Student: The target is a bacterial short chain dehydrogenase, with this sequence: MNRTVLITGAGTGFGREIALRLAARQWTVIAGVEIPSQIFQLEHEAEQRGVVVQVEKLDVTDAADRARFSMLDVDVLLADFSHLRQFRVIL

The starting antibody Fv is: VH: QVQLQESGPGLVKPSQTLSLTCTVSGGSLTNRGYRWSWIRQPPGKGLEWIGVILYDGSTNYSPSLKSRVSISWDTSKNQFSLKLSSVTPADTAVYYCARSDLRENTYAIDYWGQGTMVTVSS VL: QSALTQPPSVSGTPGQSVTISCAGANNKIGPFMKVSWYQQLPGTAPKLMIYKNNKRPSGIPDRFSGSKSGNTASLTISGLQAEDEADYYCASLETQTTWVFGTGTKLTVL

Predicted starting complex, target first:
Amino acid sequence: MNRTVLITGAGTGFGREIALRLAARQWTVIAGVEIPSQIFQLEHEAEQRGVVVQVEKLDVTDAADRARFSMLDVDVLLADFSHLRQFRVIL
Amino acid sequence: QVQLQESGPGLVKPSQTLSLTCTVSGGSLTNRGYRWSWIRQPPGKGLEWIGVILYDGSTNYSPSLKSRVSISWDTSKNQFSLKLSSVTPADTAVYYCARSDLRENTYAIDYWGQGTMVTVSS
Amino acid sequence: QSALTQPPSVSGTPGQSVTISCAGANNKIGPFMKVSWYQQLPGTAPKLMIYKNNKRPSGIPDRFSGSKSGNTASLTISGLQAEDEADYYCASLETQTTWVFGTGTKLTVL
Repeated sequence: MNRTVLITGAGTGFGREIALRLAARQWTVIAGVEIPSQIFQLEHEAEQRGVVVQVEKLDVTDAADRARFSMLDVDVLLADFSHLRQFRVIL
Repeated sequence: QVQLQESGPGLVKPSQTLSLTCTVSGGSLTNRGYRWSWIRQPPGKGLEWIGVILYDGSTNYSPSLKSRVSISWDTSKNQFSLKLSSVTPADTAVYYCARSDLRENTYAIDYWGQGTMVTVSS
Repeated sequence: QSALTQPPSVSGTPGQSVTISCAGANNKIGPFMKVSWYQQLPGTAPKLMIYKNNKRPSGIPDRFSGSKSGNTASLTISGLQAEDEADYYCASLETQTTWVFGTGTKLTVL
């Protein structure tokens, strides 16, 4: 029962907490964070919880960043709709 | 600093249970930044991950072995153990215990035991 | 259990460079995969040589280097020496807990 998820806006707030909790539930988590300094912060928190989160820079308004993620085949996409009109939940 | 050492019988008869123990020195089994695995290597073949025990005692196993494998620990002795039931000659291999380091995003198996050969034969 | 694909063997002469590839066939997170490399000398346990695609642990000579492009990781050994003759394995975490190993490459130093 291993599922994969991409979470955008995972550097703070609900996005961050969802990423950490799904990792604790044995999900493969790719966490997109908007600001490079958030990479270290989220990786440190994942270490403190004993989980693995694949943290990557993703500014969803940046076309180059979006292109880096275009080949991912994840089971679920969780997006912050207040910042993202281009992503949908994939079931 | 960290050392892992496998112990257990080198010869096991078919249909019996293979039982191995890994003794860890220089580190704690309950540290959240580390995970503790069993890995095996049949003679002349590649490495195969068997399973893991995590800092909280939870386990996860290779799907191909899950029905026959159990990993447990005794944290007071700083030991973790492998049981593999209903063995056949195909389970003949060198068995390693190993530590994974996830701290600072390392994501690597940084310490390995010396390995112990287990032969399954009548 | 699916494996990362490596060539079965490579060879070189002392002083040359050799490169060993490691490719993930079914890795959903392939571009973001973190690969580690292990040297297994005859009759010994594997030893960590490279982690996080291109980082060397303390004590590993800088003639061992790693790189990754897309879904393919590479180990390069420059200044090849006789003692480098060994089996080499790549590995990555496939899930939160599951390690997957490469198929292994025998390096022969001629």

Tutor: All structures and binding effects here are predicted, not measured.

Student: Numbering each chain sequentially, what do heavy Y55W and light Q96K do?

Tutor: Heavy Tyr55 grazes target Arg49 and Gly50. Light Gln96 packs against target Ala23, Gln26 and Val52 and hydrogen-bonds to the backbone of Trp27 and Val52. Predicted binding is greatly reduced, so the starting design stays. No reliable pose emerges. Lysine may be unable to reproduce glutamine's hydrogen bonds, but neither substitution is isolated.

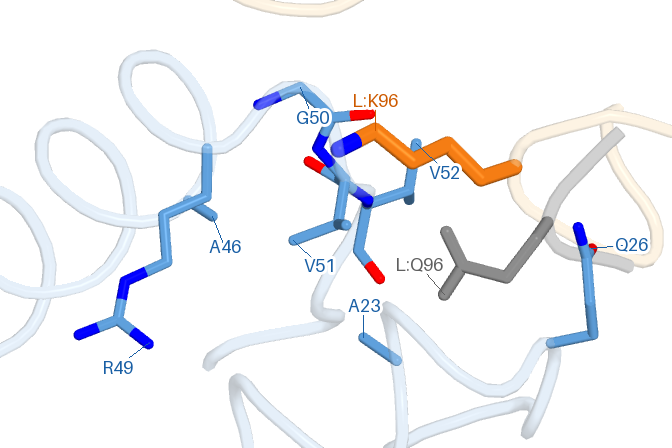
Light Q96K is overlaid on the earlier pose near target Ala23, Gln26 and Val52, with the old side chain gray, the new orange and the target blue. The close-ups each come from a single predicted structure, whose polar contacts are dashed; the text follows the consensus of the predictions, so the two can differ.

Student: What about heavy G33L?

Tutor: Heavy Gly33, in CDR-H1, has no stable target contact. The substitution is predicted to strengthen binding, giving a new best design so far. Leucine packs against target Glu47, which heavy Arg103 relinquishes, and heavy Leu102 gains target Gly50. Leucine probably fills empty space beside the glutamate's nonpolar stem.

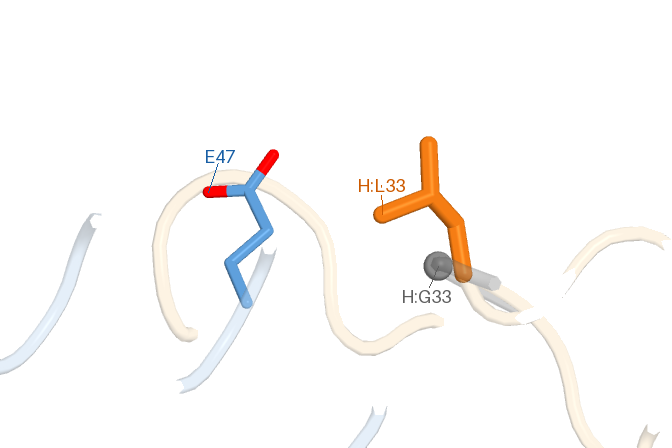
Heavy G33L is shown with target Glu47.

Student: And adding heavy R103H with light F32Q?

Tutor: Heavy Arg103 now only brushes target Glu47, while light Phe32, in CDR-L1, lies against target Glu56, Arg68, Phe69 and Leu72. Predicted binding is sharply reduced, so both are dropped. Histidine still brushes Glu47; glutamine reaches target Ile30 but loses Arg68 and Leu72. A polar amide may suit this largely hydrophobic patch poorly, though histidine could contribute.

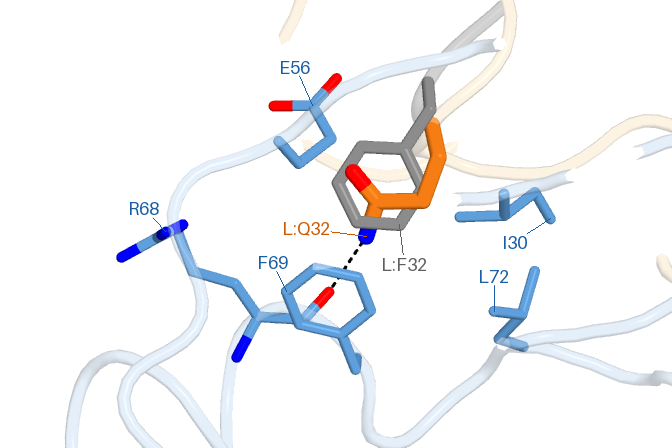
Light F32Q is shown with target Ile30, Glu56, Arg68, Phe69 and Leu72.

Student: Suppose light F32Y comes with heavy N105T.

Tutor: Light Phe32 covers that same patch, and heavy Asn105, in CDR-H3, packs and hydrogen-bonds with target Glu43. The pair is predicted to weaken binding greatly and is discarded. Tyrosine keeps most of the packing and bonds to target Arg68's backbone. Threonine loses Glu43, and heavy Glu104 approaches that acid, so repulsion may contribute.

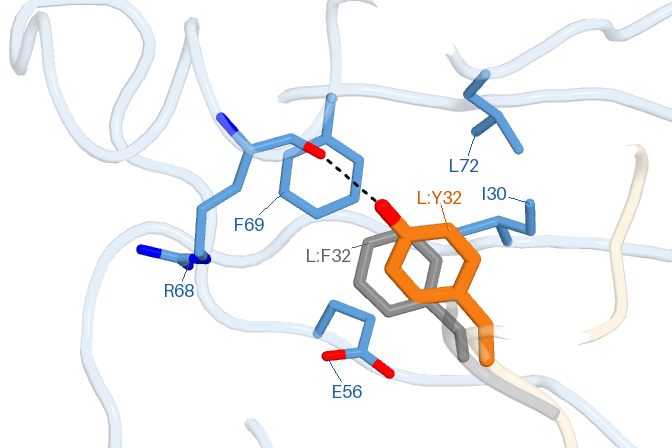
Light F32Y is shown with target Ile30, Arg68, Phe69 and Leu72.

Student: How does light E94I fare?

Tutor: Light Glu94, in CDR-L3, skims target Thr28. Predicted binding is essentially unchanged, and glutamate stays. Isoleucine is equally peripheral, so it probably buries little.

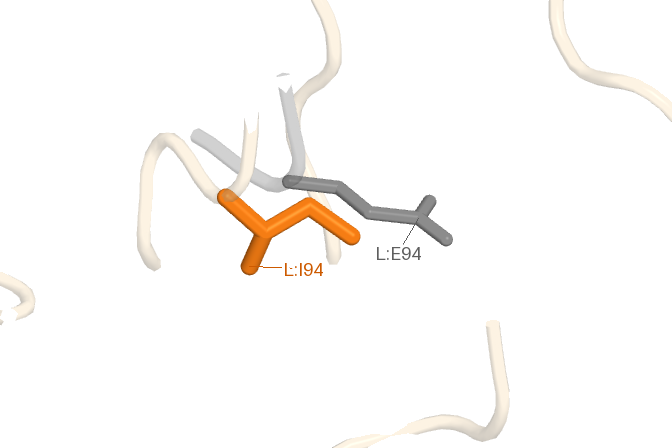
Light E94I is shown, with no target residue close enough to draw.

Student: What happens with heavy Y107E and light I29T?

Tutor: Heavy Tyr107 rests on target Val52, and light Ile29 on target Thr28 and Ile30. Predicted binding is reduced, and neither is kept. Glutamate retains Val52 and hydrogen-bonds to target Gln54, but threonine makes only glancing contacts, and light Lys34 loses its salt bridge to target Glu56. The new hydrogen bond apparently cannot repay these losses.

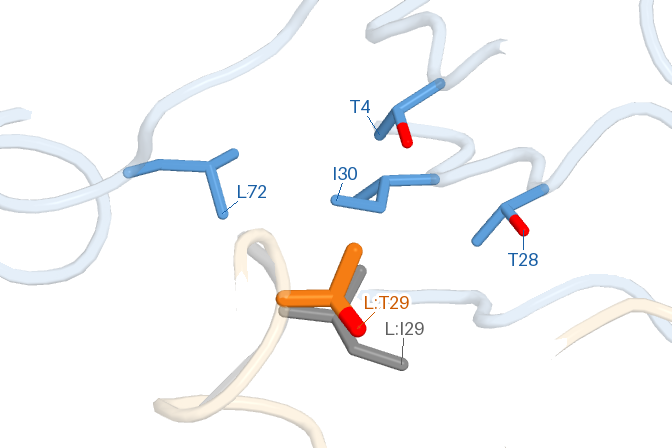
Light I29T is shown with target Thr4, Thr28, Ile30 and Leu72.

Student: And light K28Y with light L93W?

Tutor: Light Lys28 forms a salt bridge with target Asp75, and light Leu93 contacts target Val52. This candidate is predicted to weaken binding and is set aside. Tyrosine packs on target Asp73 without the charge pairing, while tryptophan shifts to target Thr28 and Gln54. Either lost charge or added bulk could be responsible.

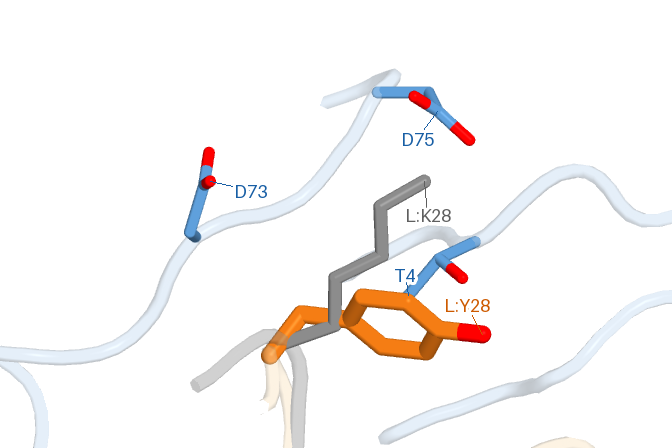
Light K28Y is shown with target Thr4, Asp73 and Asp75.

Student: What if heavy L102F accompanies light F32Y?

Tutor: Heavy Leu102 sits against target Gly50, and light Phe32 on the patch around target Phe69. Predicted binding is greatly reduced, so neither carries forward. The new phenylalanine moves to target Val52, and tyrosine again bonds to target Arg68's backbone. Heavy Asn60 loses its hydrogen bond to target Gln26, and light Lys28 its salt bridge, suggesting that extra bulk shifts the interface.

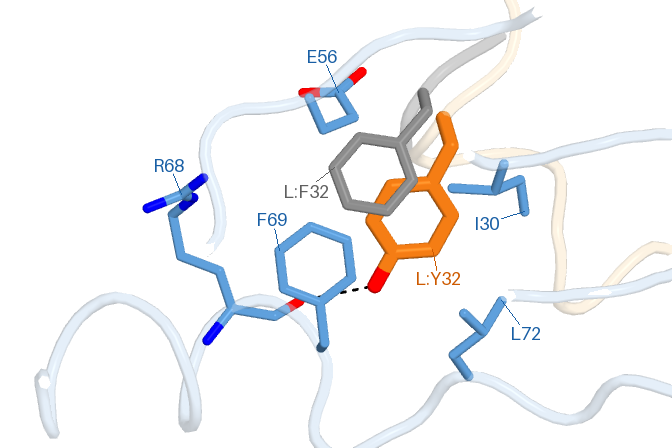
Light F32Y is shown with target Glu56, Arg68, Phe69 and Leu72.

Student: What does light T95R do alone?

Tutor: Light Thr95, in CDR-L3, packs against target Asn2. The substitution is predicted to weaken binding severely, so threonine stays. Arginine keeps Asn2 and adds a backbone hydrogen bond to target Thr28. These contacts don't explain the loss.

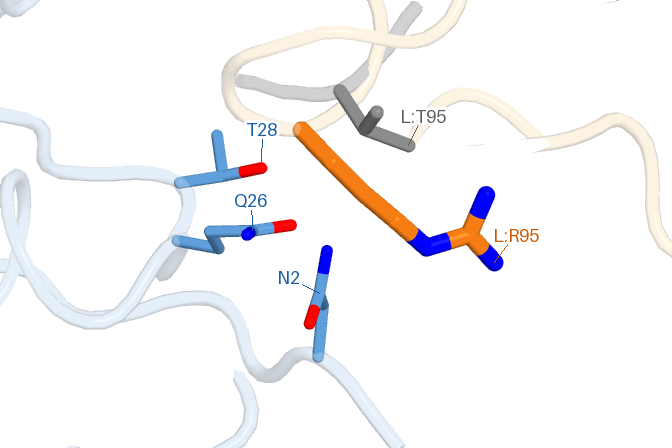
Light T95R is shown with target Asn2, Gln26 and Thr28.

Student: How about heavy E104D with heavy N105G?

Tutor: Heavy Glu104 hydrogen-bonds through its backbone to target Glu47, and heavy Asn105 bonds to target Glu43. Predicted binding is improved, and both join the best design so far. Aspartate keeps the backbone bond despite the nearby like charge, and glycine hardly reaches Glu43. Heavy Tyr107 gains packing on target Val53 and Gln54 and a hydrogen bond to Val53's backbone. Perhaps the loop settles better, though neither substitution can take sole credit. Losing the Glu43 bond is apparently tolerable, so that alone is unlikely to explain the N105T candidate.

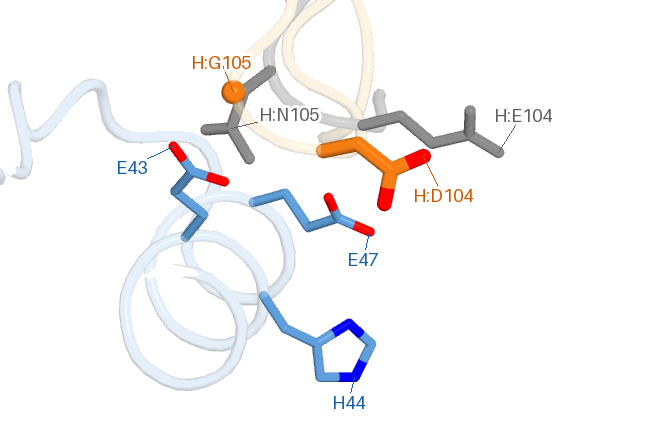
Heavy E104D and N105G are shown with target Glu43, His44 and Glu47.

Student: And heavy L29I with light G30F?

Tutor: Neither heavy Leu29 nor light Gly30 steadily touches the target. The pair is predicted to strengthen binding, and both are kept. The new residues make no steady contact either, but light Lys28 gains a backbone-to-backbone hydrogen bond with target Asp73. The effect may be indirect, through loop shape.

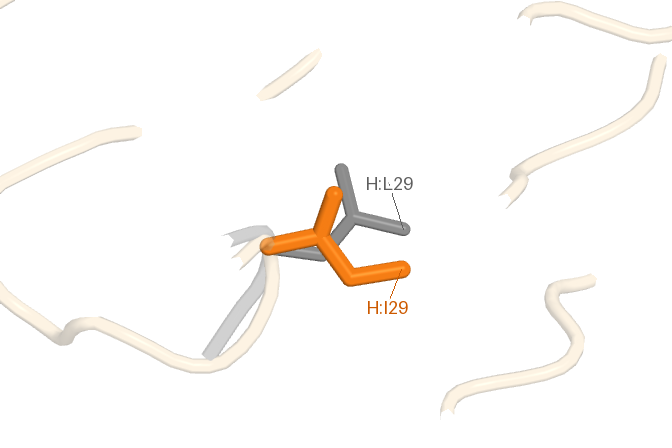
Heavy L29I is shown, with no target residue within drawing range.

Student: What about heavy R32I?

Tutor: Heavy Arg32 hydrogen-bonds to target Gln48's backbone and packs against target Arg49. Predicted binding is about the same, so arginine remains. Isoleucine trades the bond for packing on target Gly50, plausibly an even exchange.

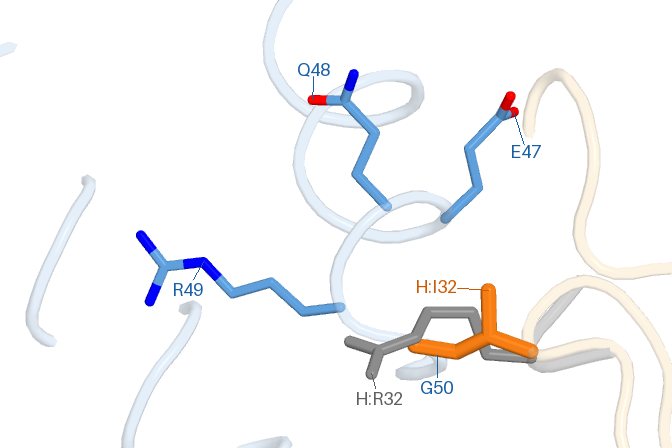
Heavy R32I is shown with target Gln48, Arg49 and Gly50.

Student: Suppose light N27Y is paired with light F32Y.

Tutor: Light Asn27 brushes target Met71, and light Phe32 now covers target Ile30, Glu56, Phe69 and Leu72. Predicted binding is roughly unchanged, and neither is adopted. Light Tyr27 remains marginal, while light Tyr32 exchanges Glu56 for packing and a backbone bond at target Arg68. Tyrosine seems tolerable here, which casts suspicion on its earlier partners, heavy N105T and L102F, although the surrounding design has changed.

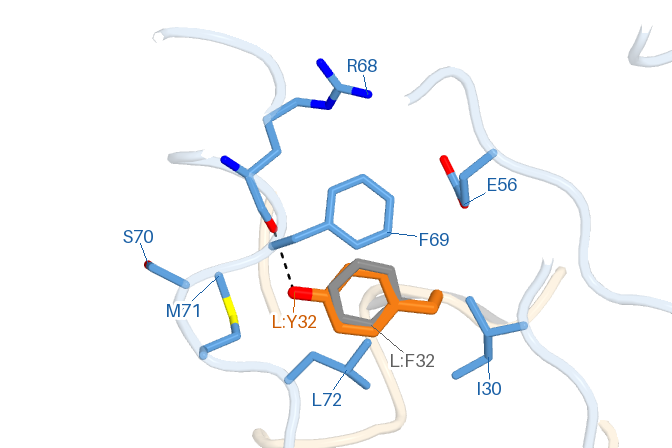
Light F32Y is shown with target Ile30, Arg68, Phe69 and Leu72.

Student: And heavy Y55W with light L93I?

Tutor: Heavy Tyr55 lies at the fringe of target Arg49 and Gly50, and light Leu93 touches target Val52. Predicted binding is effectively unchanged, so neither is retained. Both replacements preserve those contacts, though hydrogen bonds to target Gln26 and Thr28 disappear elsewhere. Tolerance of tryptophan here points toward light Q96K as the first candidate's problem.

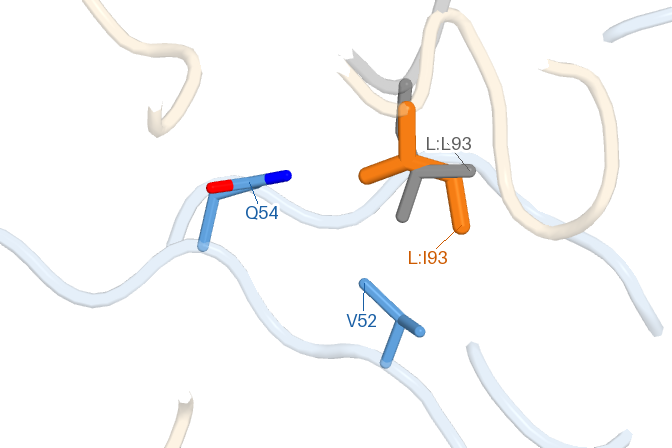
Light L93I is shown with target Val52 and Gln54.

Student: What does heavy D104N do?

Tutor: Heavy Asp104 bonds through its backbone to target Glu47, with their negative charges close. Predicted binding is practically unchanged, and aspartate stays. Asparagine keeps the bond and removes the like charge, so that repulsion probably costs little.

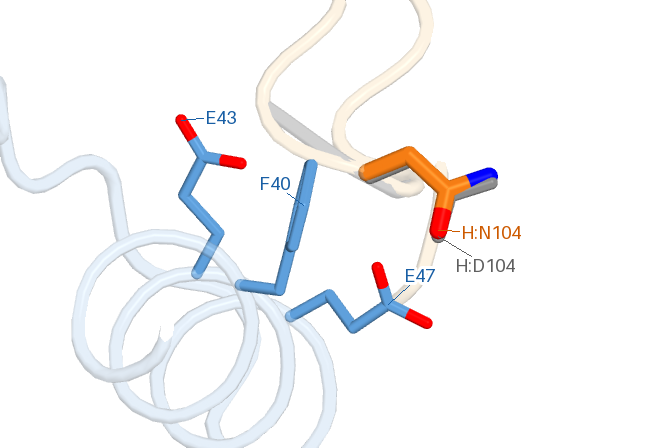
Heavy D104N is shown with target Phe40, Glu43 and Glu47.

Student: How does heavy L54V fare?

Tutor: Heavy Leu54, in CDR-H2, just reaches target Gln26. Predicted binding stays about level, and leucine remains. Valine loses that faint contact, which presumably contributes little.

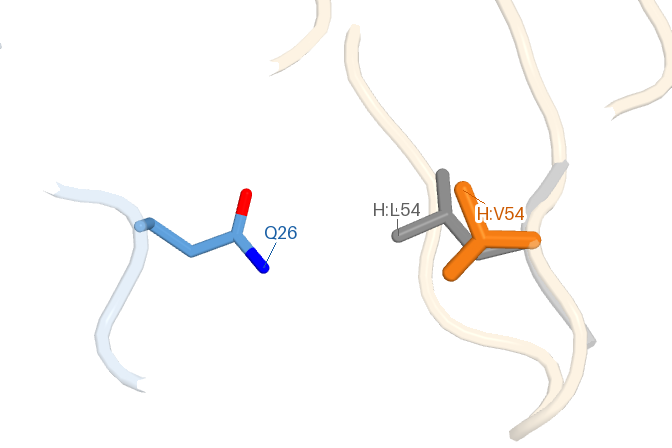
Heavy L54V is shown with target Gln26.

Student: And heavy L102V?

Tutor: Heavy Leu102 now packs against target Gly50 and Val51. Predicted binding is essentially unchanged, so leucine is retained. Valine keeps only Gly50, suggesting that a smaller aliphatic side chain suffices.

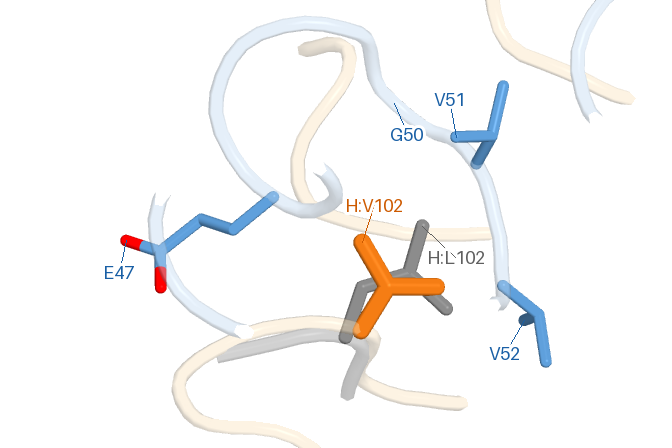
Heavy L102V is shown with target Gly50, Val51 and Val52.

Student: Which design is best overall?

Tutor: It carries heavy L29I, G33L, E104D and N105G with light G30F. Its predicted binding is greatly improved over the start, and its interface is confidently modelled.

Its sequence is: VH: QVQLQESGPGLVKPSQTLSLTCTVSGGSITNRLYRWSWIRQPPGKGLEWIGVILYDGSTNYSPSLKSRVSISWDTSKNQFSLKLSSVTPADTAVYYCARSDLRDGTYAIDYWGQGTMVTVSS VL: QSALTQPPSVSGTPGQSVTISCAGANNKIFPFMKVSWYQQLPGTAPKLMIYKNNKRPSGIPDRFSGSKSGNTASLTISGLQAEDEADYYCASLETQTTWVFGTGTKLTVL

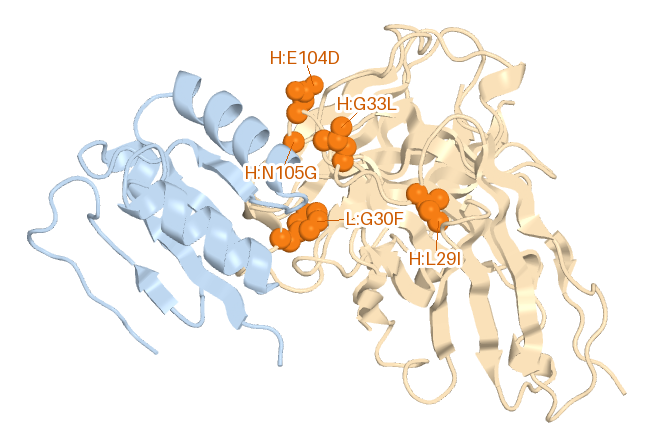
The final complex shows the target in pale blue, the binder in pale orange and the side chains changed from the start as orange spheres.

Student: What does this target want from a binder?

Tutor: The predictions favor nonpolar packing combined with hydrogen bonds to the target's backbone. Around target Gly50 to Gln54, that means glutamine at light 96, tyrosine at heavy 107, arginine at heavy 35, and modest aliphatic residues at heavy 102 and light 93. Heavy 35 is never varied, so its role rests on contacts alone.

The patch around target Ile30, Phe69 and Leu72 appears to suit an aromatic ring at light 32 and isoleucine at light 29, with light Lys28 beside target Asp73. Near target Glu47, leucine at heavy 33 is the one isolated gain, and aspartate or asparagine at heavy 104 fits alongside glycine at 105. Heavy Ile29 and light Phe30 are favored as a pair, probably indirectly.

The clearest thing to avoid is arginine at light 95. Evidence from paired substitutions also cautions against lysine at light 96, glutamine at light 32, threonine at light 29 or heavy 105, glutamate at heavy 107, histidine at heavy 103, and large rings at heavy 102, light 28 or light 93.